# Nanobody variants against an actinomycete pyridoxamine 5'-phosphate oxidase

The target is an FMN-binding pyridoxamine 5'-phosphate oxidase from Actinomycetes.

Target sequence: MSSSSQTEQQQITFDEVSGLLAEARNYWICTVRPDSRPHAAPVWAVWRNGCVVFSSPDSTVKARNLETNAEATVHLESGDEVVIVDGHATRVDDEDELRALGAAFTEKYGAITGVAYDLVQARSMGMAVISVRAEVVRGWHAGAAFMANRWTLGPDGLPVAQTSVNAADLA

Starting nanobody, numbered sequentially: EVKLVESGGGLVQPGGSLRLSCAASGSISDFYQMGWYRQTPGKQRDLVADISDSGKTNYGDSVKGRFTISRDNTKNTVYLQMNSLKPEDTAVYYCYGLSDIGAVYWGQGTQVTVSS

All structures and outcomes are computational predictions, and none has been confirmed by experiment.

## 1. Leu98Phe+Ser99Leu+Asp100Ala

In the binder's CDR3, Leu98 rests against target Met125 and Met127, Ser99 grazes Met127, and Asp100 meets Pro57. The variant is expected to reduce affinity sharply relative to the starting design, which remains the current lead. No reliable binding mode emerges. Phenylalanine may be too bulky beside the methionines, but the three effects cannot be separated.

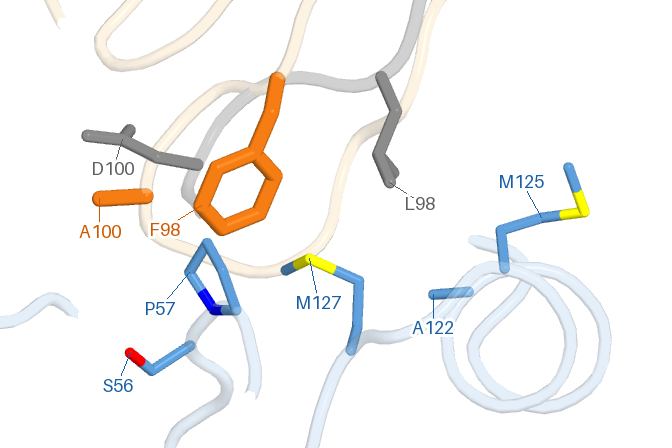
Leu98Phe and Asp100Ala near target Pro57, Met125 and Met127, with old side chains gray, new ones orange and target residues blue. In every panel, a dashed line is a polar contact in that particular model; the description keeps to bonds found in a majority of the models.

## 2. Leu98Val+Ser99Thr+Gly102Gln

Alongside the changes at binder Leu98 and Ser99, this variant replaces CDR3 Gly102, which lies loosely against target Ser55, Tyr117, Leu119, Ala122 and Met127. The result is a large predicted loss. The binder docks differently: Gln102 hydrogen-bonds to target Ser55 and Tyr117, while Val98 and Thr99 hold no stable contact. The original arrangement may lack room for a side chain at 102.

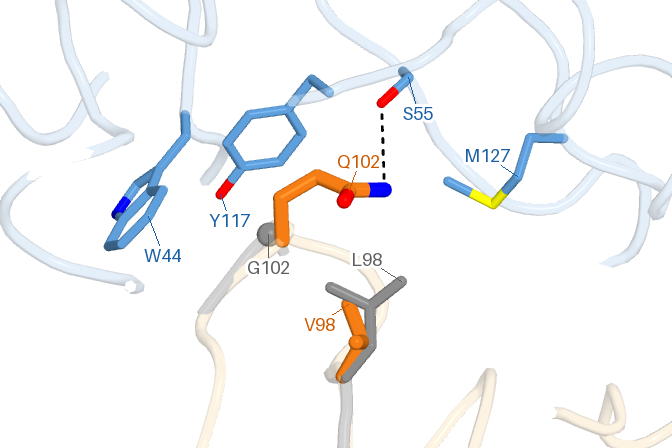
Gly102Gln and Leu98Val near target Ser55, Tyr117 and Met127, with the old binder laid onto the new pose.

## 3. Tyr32Ile+Tyr96Met

Binder Tyr32, in CDR1, lies against target Pro57, and Tyr96, in CDR3, against Met125. Replacing both is expected to reduce affinity greatly, and the binder's placement becomes uncertain. Aromatic rings pair well with proline and methionine, and aliphatic side chains may not reproduce that fit.

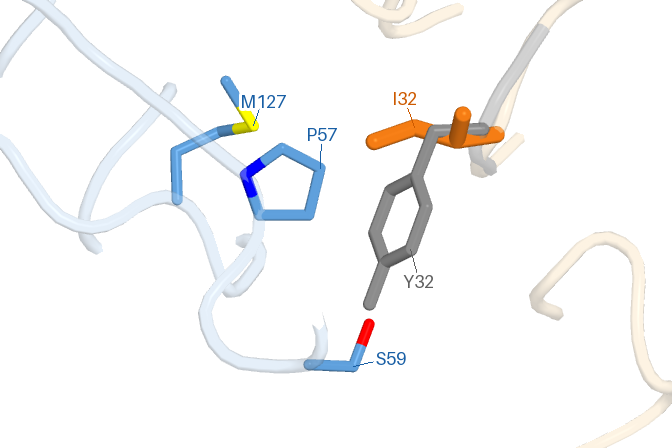
Tyr32Ile near target Pro57, Ser59 and Met127.

## 4. Tyr32Phe+Ser99Met

These mutations remove the hydroxyl from the binder ring beside target Pro57 and lengthen the serine that skims Met127. A large loss is predicted. Phe32 and Met99 keep those same contacts, although binder Gln33 loses its hydrogen bond to the backbone of target Met125. These small differences do not readily explain the outcome.

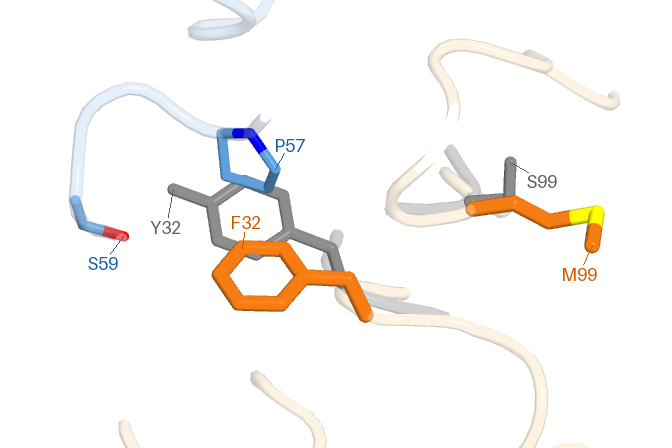
Tyr32Phe and Ser99Met, with target Pro57 and Ser59.

## 5. Tyr32Asp+Leu98Val+Asp100Ser

Binder Tyr32 and Asp100 both contact target Pro57, while Leu98 reaches Met125 and Met127. Predicted affinity falls steeply, and the complex has no dependable geometry. All three replacements are smaller, which probably leaves these nonpolar target residues poorly covered.

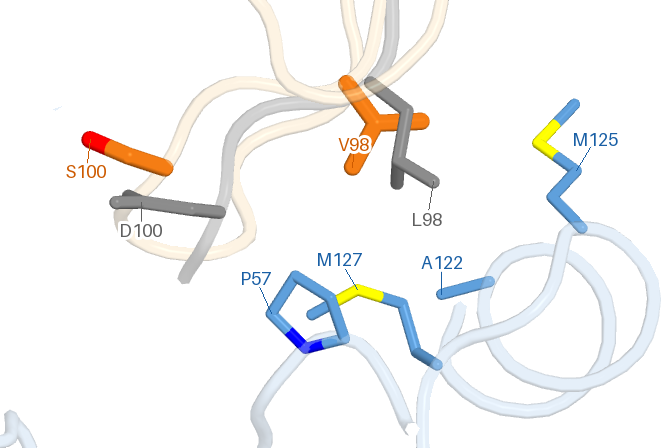
Leu98Val and Asp100Ser near target Pro57, Met125 and Met127, with the variant laid onto the earlier pose.

## 6. Asp100Trp+Gly102Gln+Tyr105Leu

Binder Asp100 touches target Pro57, and Gly102 makes only light contacts. Tyr105, also in CDR3, lies against target Thr113 and Val115 and hydrogen-bonds to the Thr113 backbone. The combination gives a large predicted loss.

The binder shifts, with Gln102 bonding to the backbone of target Trp44 and Ser55, and framework Trp106 to Gln121. However, Trp100 only brushes target Trp44, Leu105 retains just Val115, and binder Gln33 and Ile101 lose their hydrogen bonds. The new bonds apparently do not compensate for the displaced interface.

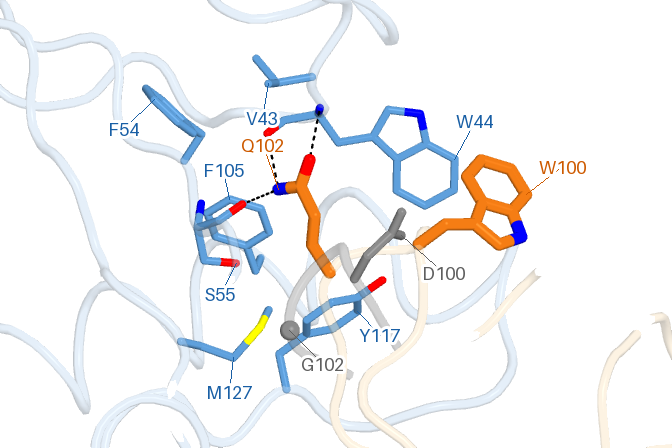
Gly102Gln and Asp100Trp near target Trp44, Ser55 and Met127.

## 7. Ala103Ile+Val104Arg

In CDR3, Ala103 sits against target Thr113 and Tyr117, and Val104 against the helical residues Gln121, Ala122 and Met125. This pair is expected to reduce affinity severely, and no trustworthy complex results. Isoleucine may crowd its site, and arginine brings a charge to a mostly nonpolar patch.

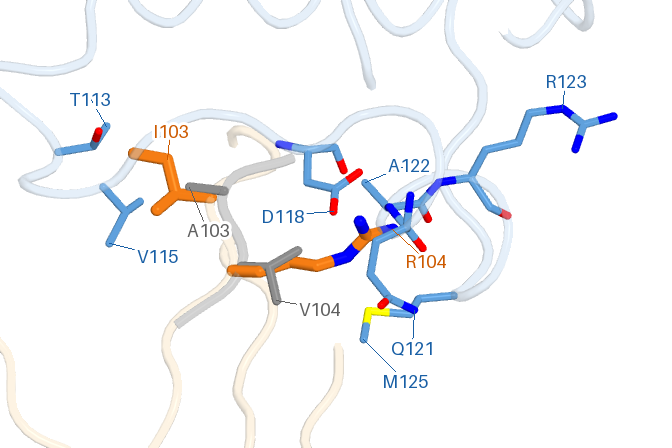
Val104Arg and Ala103Ile near target Thr113, Gln121, Ala122 and Met125, with the variant laid onto the earlier pose.

## 8. Tyr32Lys+Gln33Tyr

Both mutations fall in CDR1, where Tyr32 covers target Pro57 and Gln33 hydrogen-bonds to the Met125 backbone. The predicted loss is large, and the docking is unresolved. Lysine offers proline no flat ring, and tyrosine may fit poorly at 33.

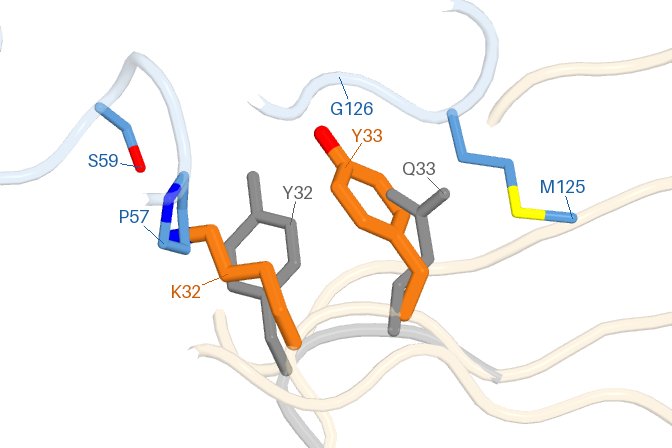
Tyr32Lys and Gln33Tyr near target Pro57 and Met125, with the variant laid onto the earlier pose.

## 9. Gln33Arg+Ile101Glu+Val104Ile

Binder Gln33 bonds to the target Met125 backbone, and Val104 contacts Gln121, Ala122 and Met125. Ile101, in CDR3, leans on target Trp44 and forms a backbone hydrogen bond to Ser55. The variant is expected to enhance affinity and becomes the current lead.

Arg33 preserves its bond, and Ile104 keeps all three partners. Glu101 stays against target Trp44 without the Ser55 bond, while binder Asp100 loosens from Pro57. The extra carbon of Ile104 may fill its site better, though no variant isolates this effect.

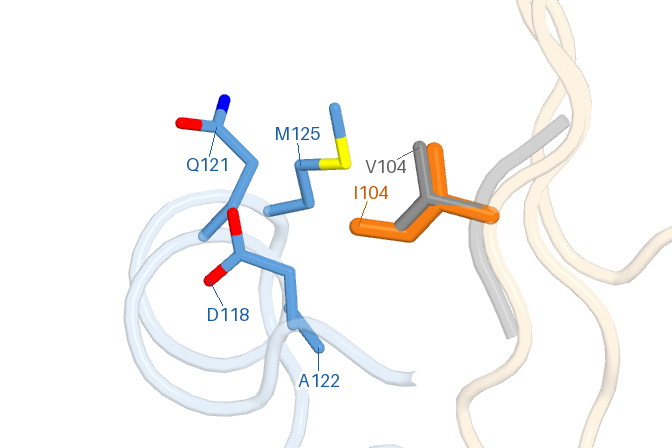
Val104Ile near target Gln121, Ala122 and Met125.

## 10. Asp100Glu+Tyr105Met

In the current lead, Asp100 only skirts target Ser55, Ser56, Pro57 and Met127, whereas Tyr105 engages Thr113 and Val115. These mutations produce a large predicted loss. Glu100 remains just as peripheral, and Met105 keeps only Val115. Losing the packing and hydrogen bond at target Thr113 is the likelier cause.

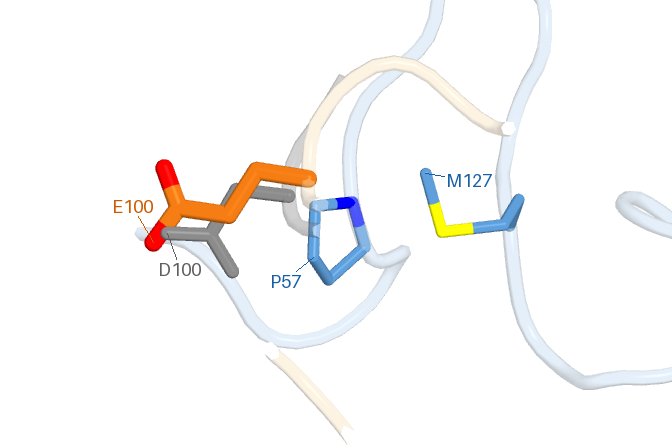
Asp100Glu near target Pro57 and Met127.

## 11. Arg33Ser+Lys56Ser

Binder Arg33 hydrogen-bonds to the target Met125 backbone, while Lys56, in CDR2, has no lasting target contact. The outcome is a predicted gain, and this variant takes over as the current lead.

Neither serine holds a contact, so the bond from position 33 appears dispensable. Elsewhere, framework Tyr37 gains a hydrogen bond to target Gln121, and binder Glu101 settles against Tyr117. Removing two long, positive side chains may help indirectly.

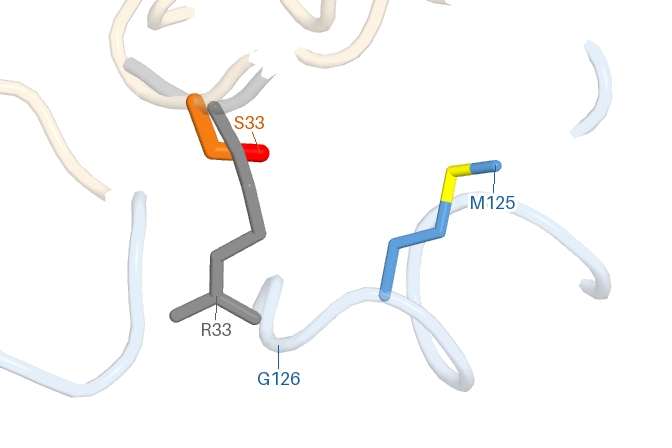
Arg33Ser near target Met125 and Gly126.

## 12. Tyr32Phe+Leu98Ala+Tyr105Asp

Binder Tyr32 now hydrogen-bonds to target Ser59 as well as touching Pro57. Leu98 contacts target Met125 and Met127, and Tyr105 holds Thr113 and Val115. Affinity is expected to drop far below that of the current lead, and the binder cannot be placed with confidence. Removing a hydroxyl and two large packing groups probably undermines three sites at once.

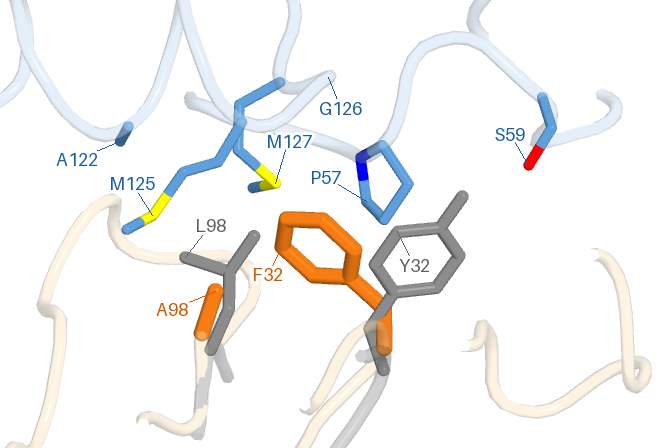
Tyr32Phe and Leu98Ala near target Pro57, Ser59, Met125 and Met127, with the variant laid onto the earlier pose.

## 13. Glu101His+Gly102Tyr+Ile104Tyr

Binder Glu101 lies against target Trp44 and Tyr117 and hydrogen-bonds to the latter. Gly102 lightly touches several nearby residues, and Ile104 meets target Gln121, Ala122 and Met125. The variant shows a large predicted loss, with no well-defined binding mode. Three new rings probably overfill the space available to CDR3.

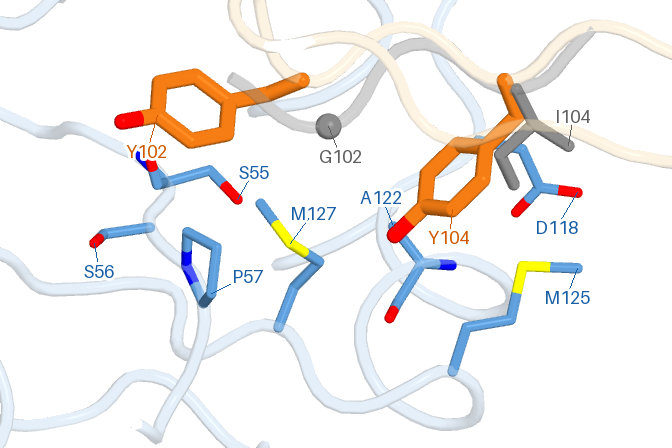
Gly102Tyr and Ile104Tyr near target Ser55, Ala122, Met125 and Met127, with the variant laid onto the earlier pose.

## 14. Ser52Thr+Ser99Leu

Ser52, in CDR2, has no consistent target contact, and binder Ser99 grazes target Met127. The pair is expected to enhance affinity and is carried forward as the current lead.

Neither replacement adds a contact itself. Instead, binder Asp100, Ala103 and Trp106 gain packing against target Pro57, Thr113 and Gln121, respectively, perhaps because the loops are better supported. Ser99Leu also appears in variant 1, suggesting that the predicted loss there arises from the accompanying mutations or the different background.

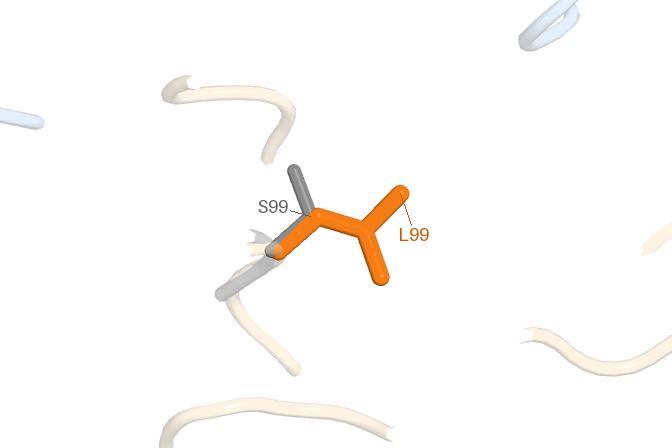
Ser99Leu, with no target residue close enough to be drawn.

## 15. Glu101Asp+Ile104Ala

These mutations shorten binder Glu101, which engages target Trp44 and Tyr117, and Ile104, which contacts Gln121, Ala122 and Met125. A large predicted loss follows, and the pose is unreliable. Aspartate may fall short of Tyr117 despite keeping the charge, and alanine probably leaves a gap against the helix.

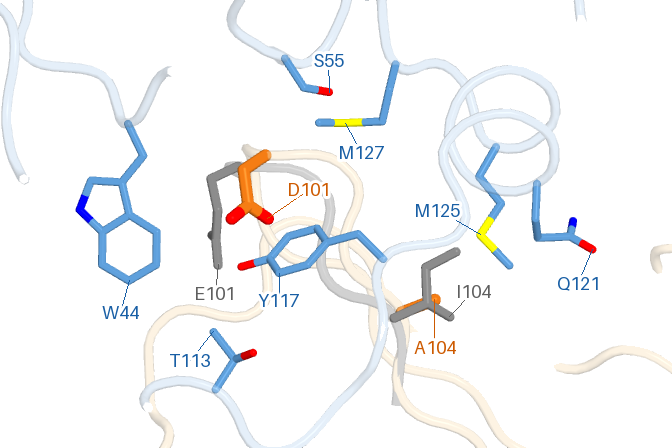
Glu101Asp and Ile104Ala near target Trp44, Tyr117, Gln121 and Met125, with the variant laid onto the earlier pose.

## 16. Tyr96Ser+Glu101Leu

Binder Tyr96 covers target Met125, and Glu101 contacts Trp44 and bonds to Tyr117. This variant is expected to reduce affinity substantially and yields no convincing complex. Serine cannot replace the ring's surface, and leucine has no side-chain group for hydrogen bonding. Because isoleucine is tolerated at 101 in the starting design, Tyr96Ser may be the more damaging mutation.

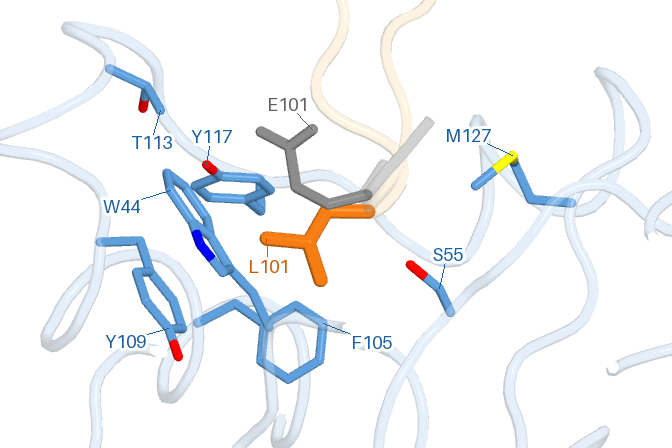
Glu101Leu near target Trp44, Ser55 and Tyr117.

## Final design and target preferences

Variant 14 is the best design, with a confidently modelled interface and a large predicted gain over the start. It carries Gln33Ser+Ser52Thr+Lys56Ser+Ser99Leu+Ile101Glu+Val104Ile.

Final sequence: EVKLVESGGGLVQPGGSLRLSCAASGSISDFYSMGWYRQTPGKQRDLVADITDSGSTNYGDSVKGRFTISRDNTKNTVYLQMNSLKPEDTAVYYCYGLLDEGAIYWGQGTQVTVSS

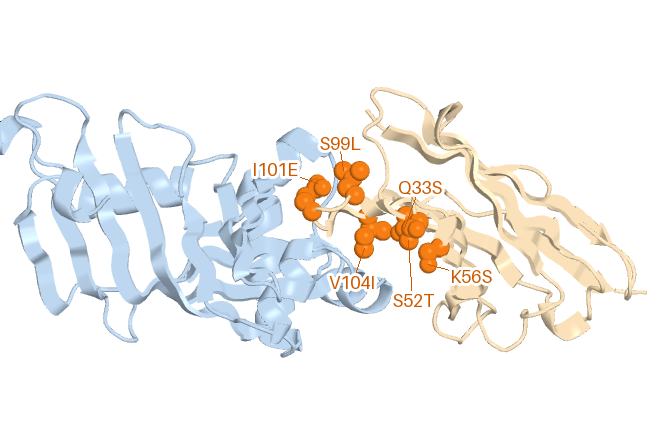
The final complex, with the target pale blue, the binder pale orange and side chains that differ from the start as orange spheres.

Every variant combines mutations, so preferences at single positions are inferences. The predictions favor a hydrophobic cover for target Met125, supplied by binder Tyr37, Tyr96, Ile104 and Trp106, with Leu98 against neighboring Met127. Position 104 suits a medium, branched side chain that also reaches target Gln121 and Ala122.

Around this core, they favor tyrosines that both pack and hydrogen-bond: binder Tyr32 at target Pro57 and Ser59, and Tyr105 at Val115 and the Thr113 backbone. Glutamate at 101 plays a similar role at target Trp44 and Tyr117, while Asp100 borders Pro57. Binder positions 33, 52, 56 and 99 accept changes without making firm target contacts.

The predictions argue against enlarging binder Gly102 or Ala103, replacing Leu98 or the interface tyrosines, and placing a very small, charged or aromatic residue at 104. New hydrogen bonds appear to be worth little if they displace the existing packing.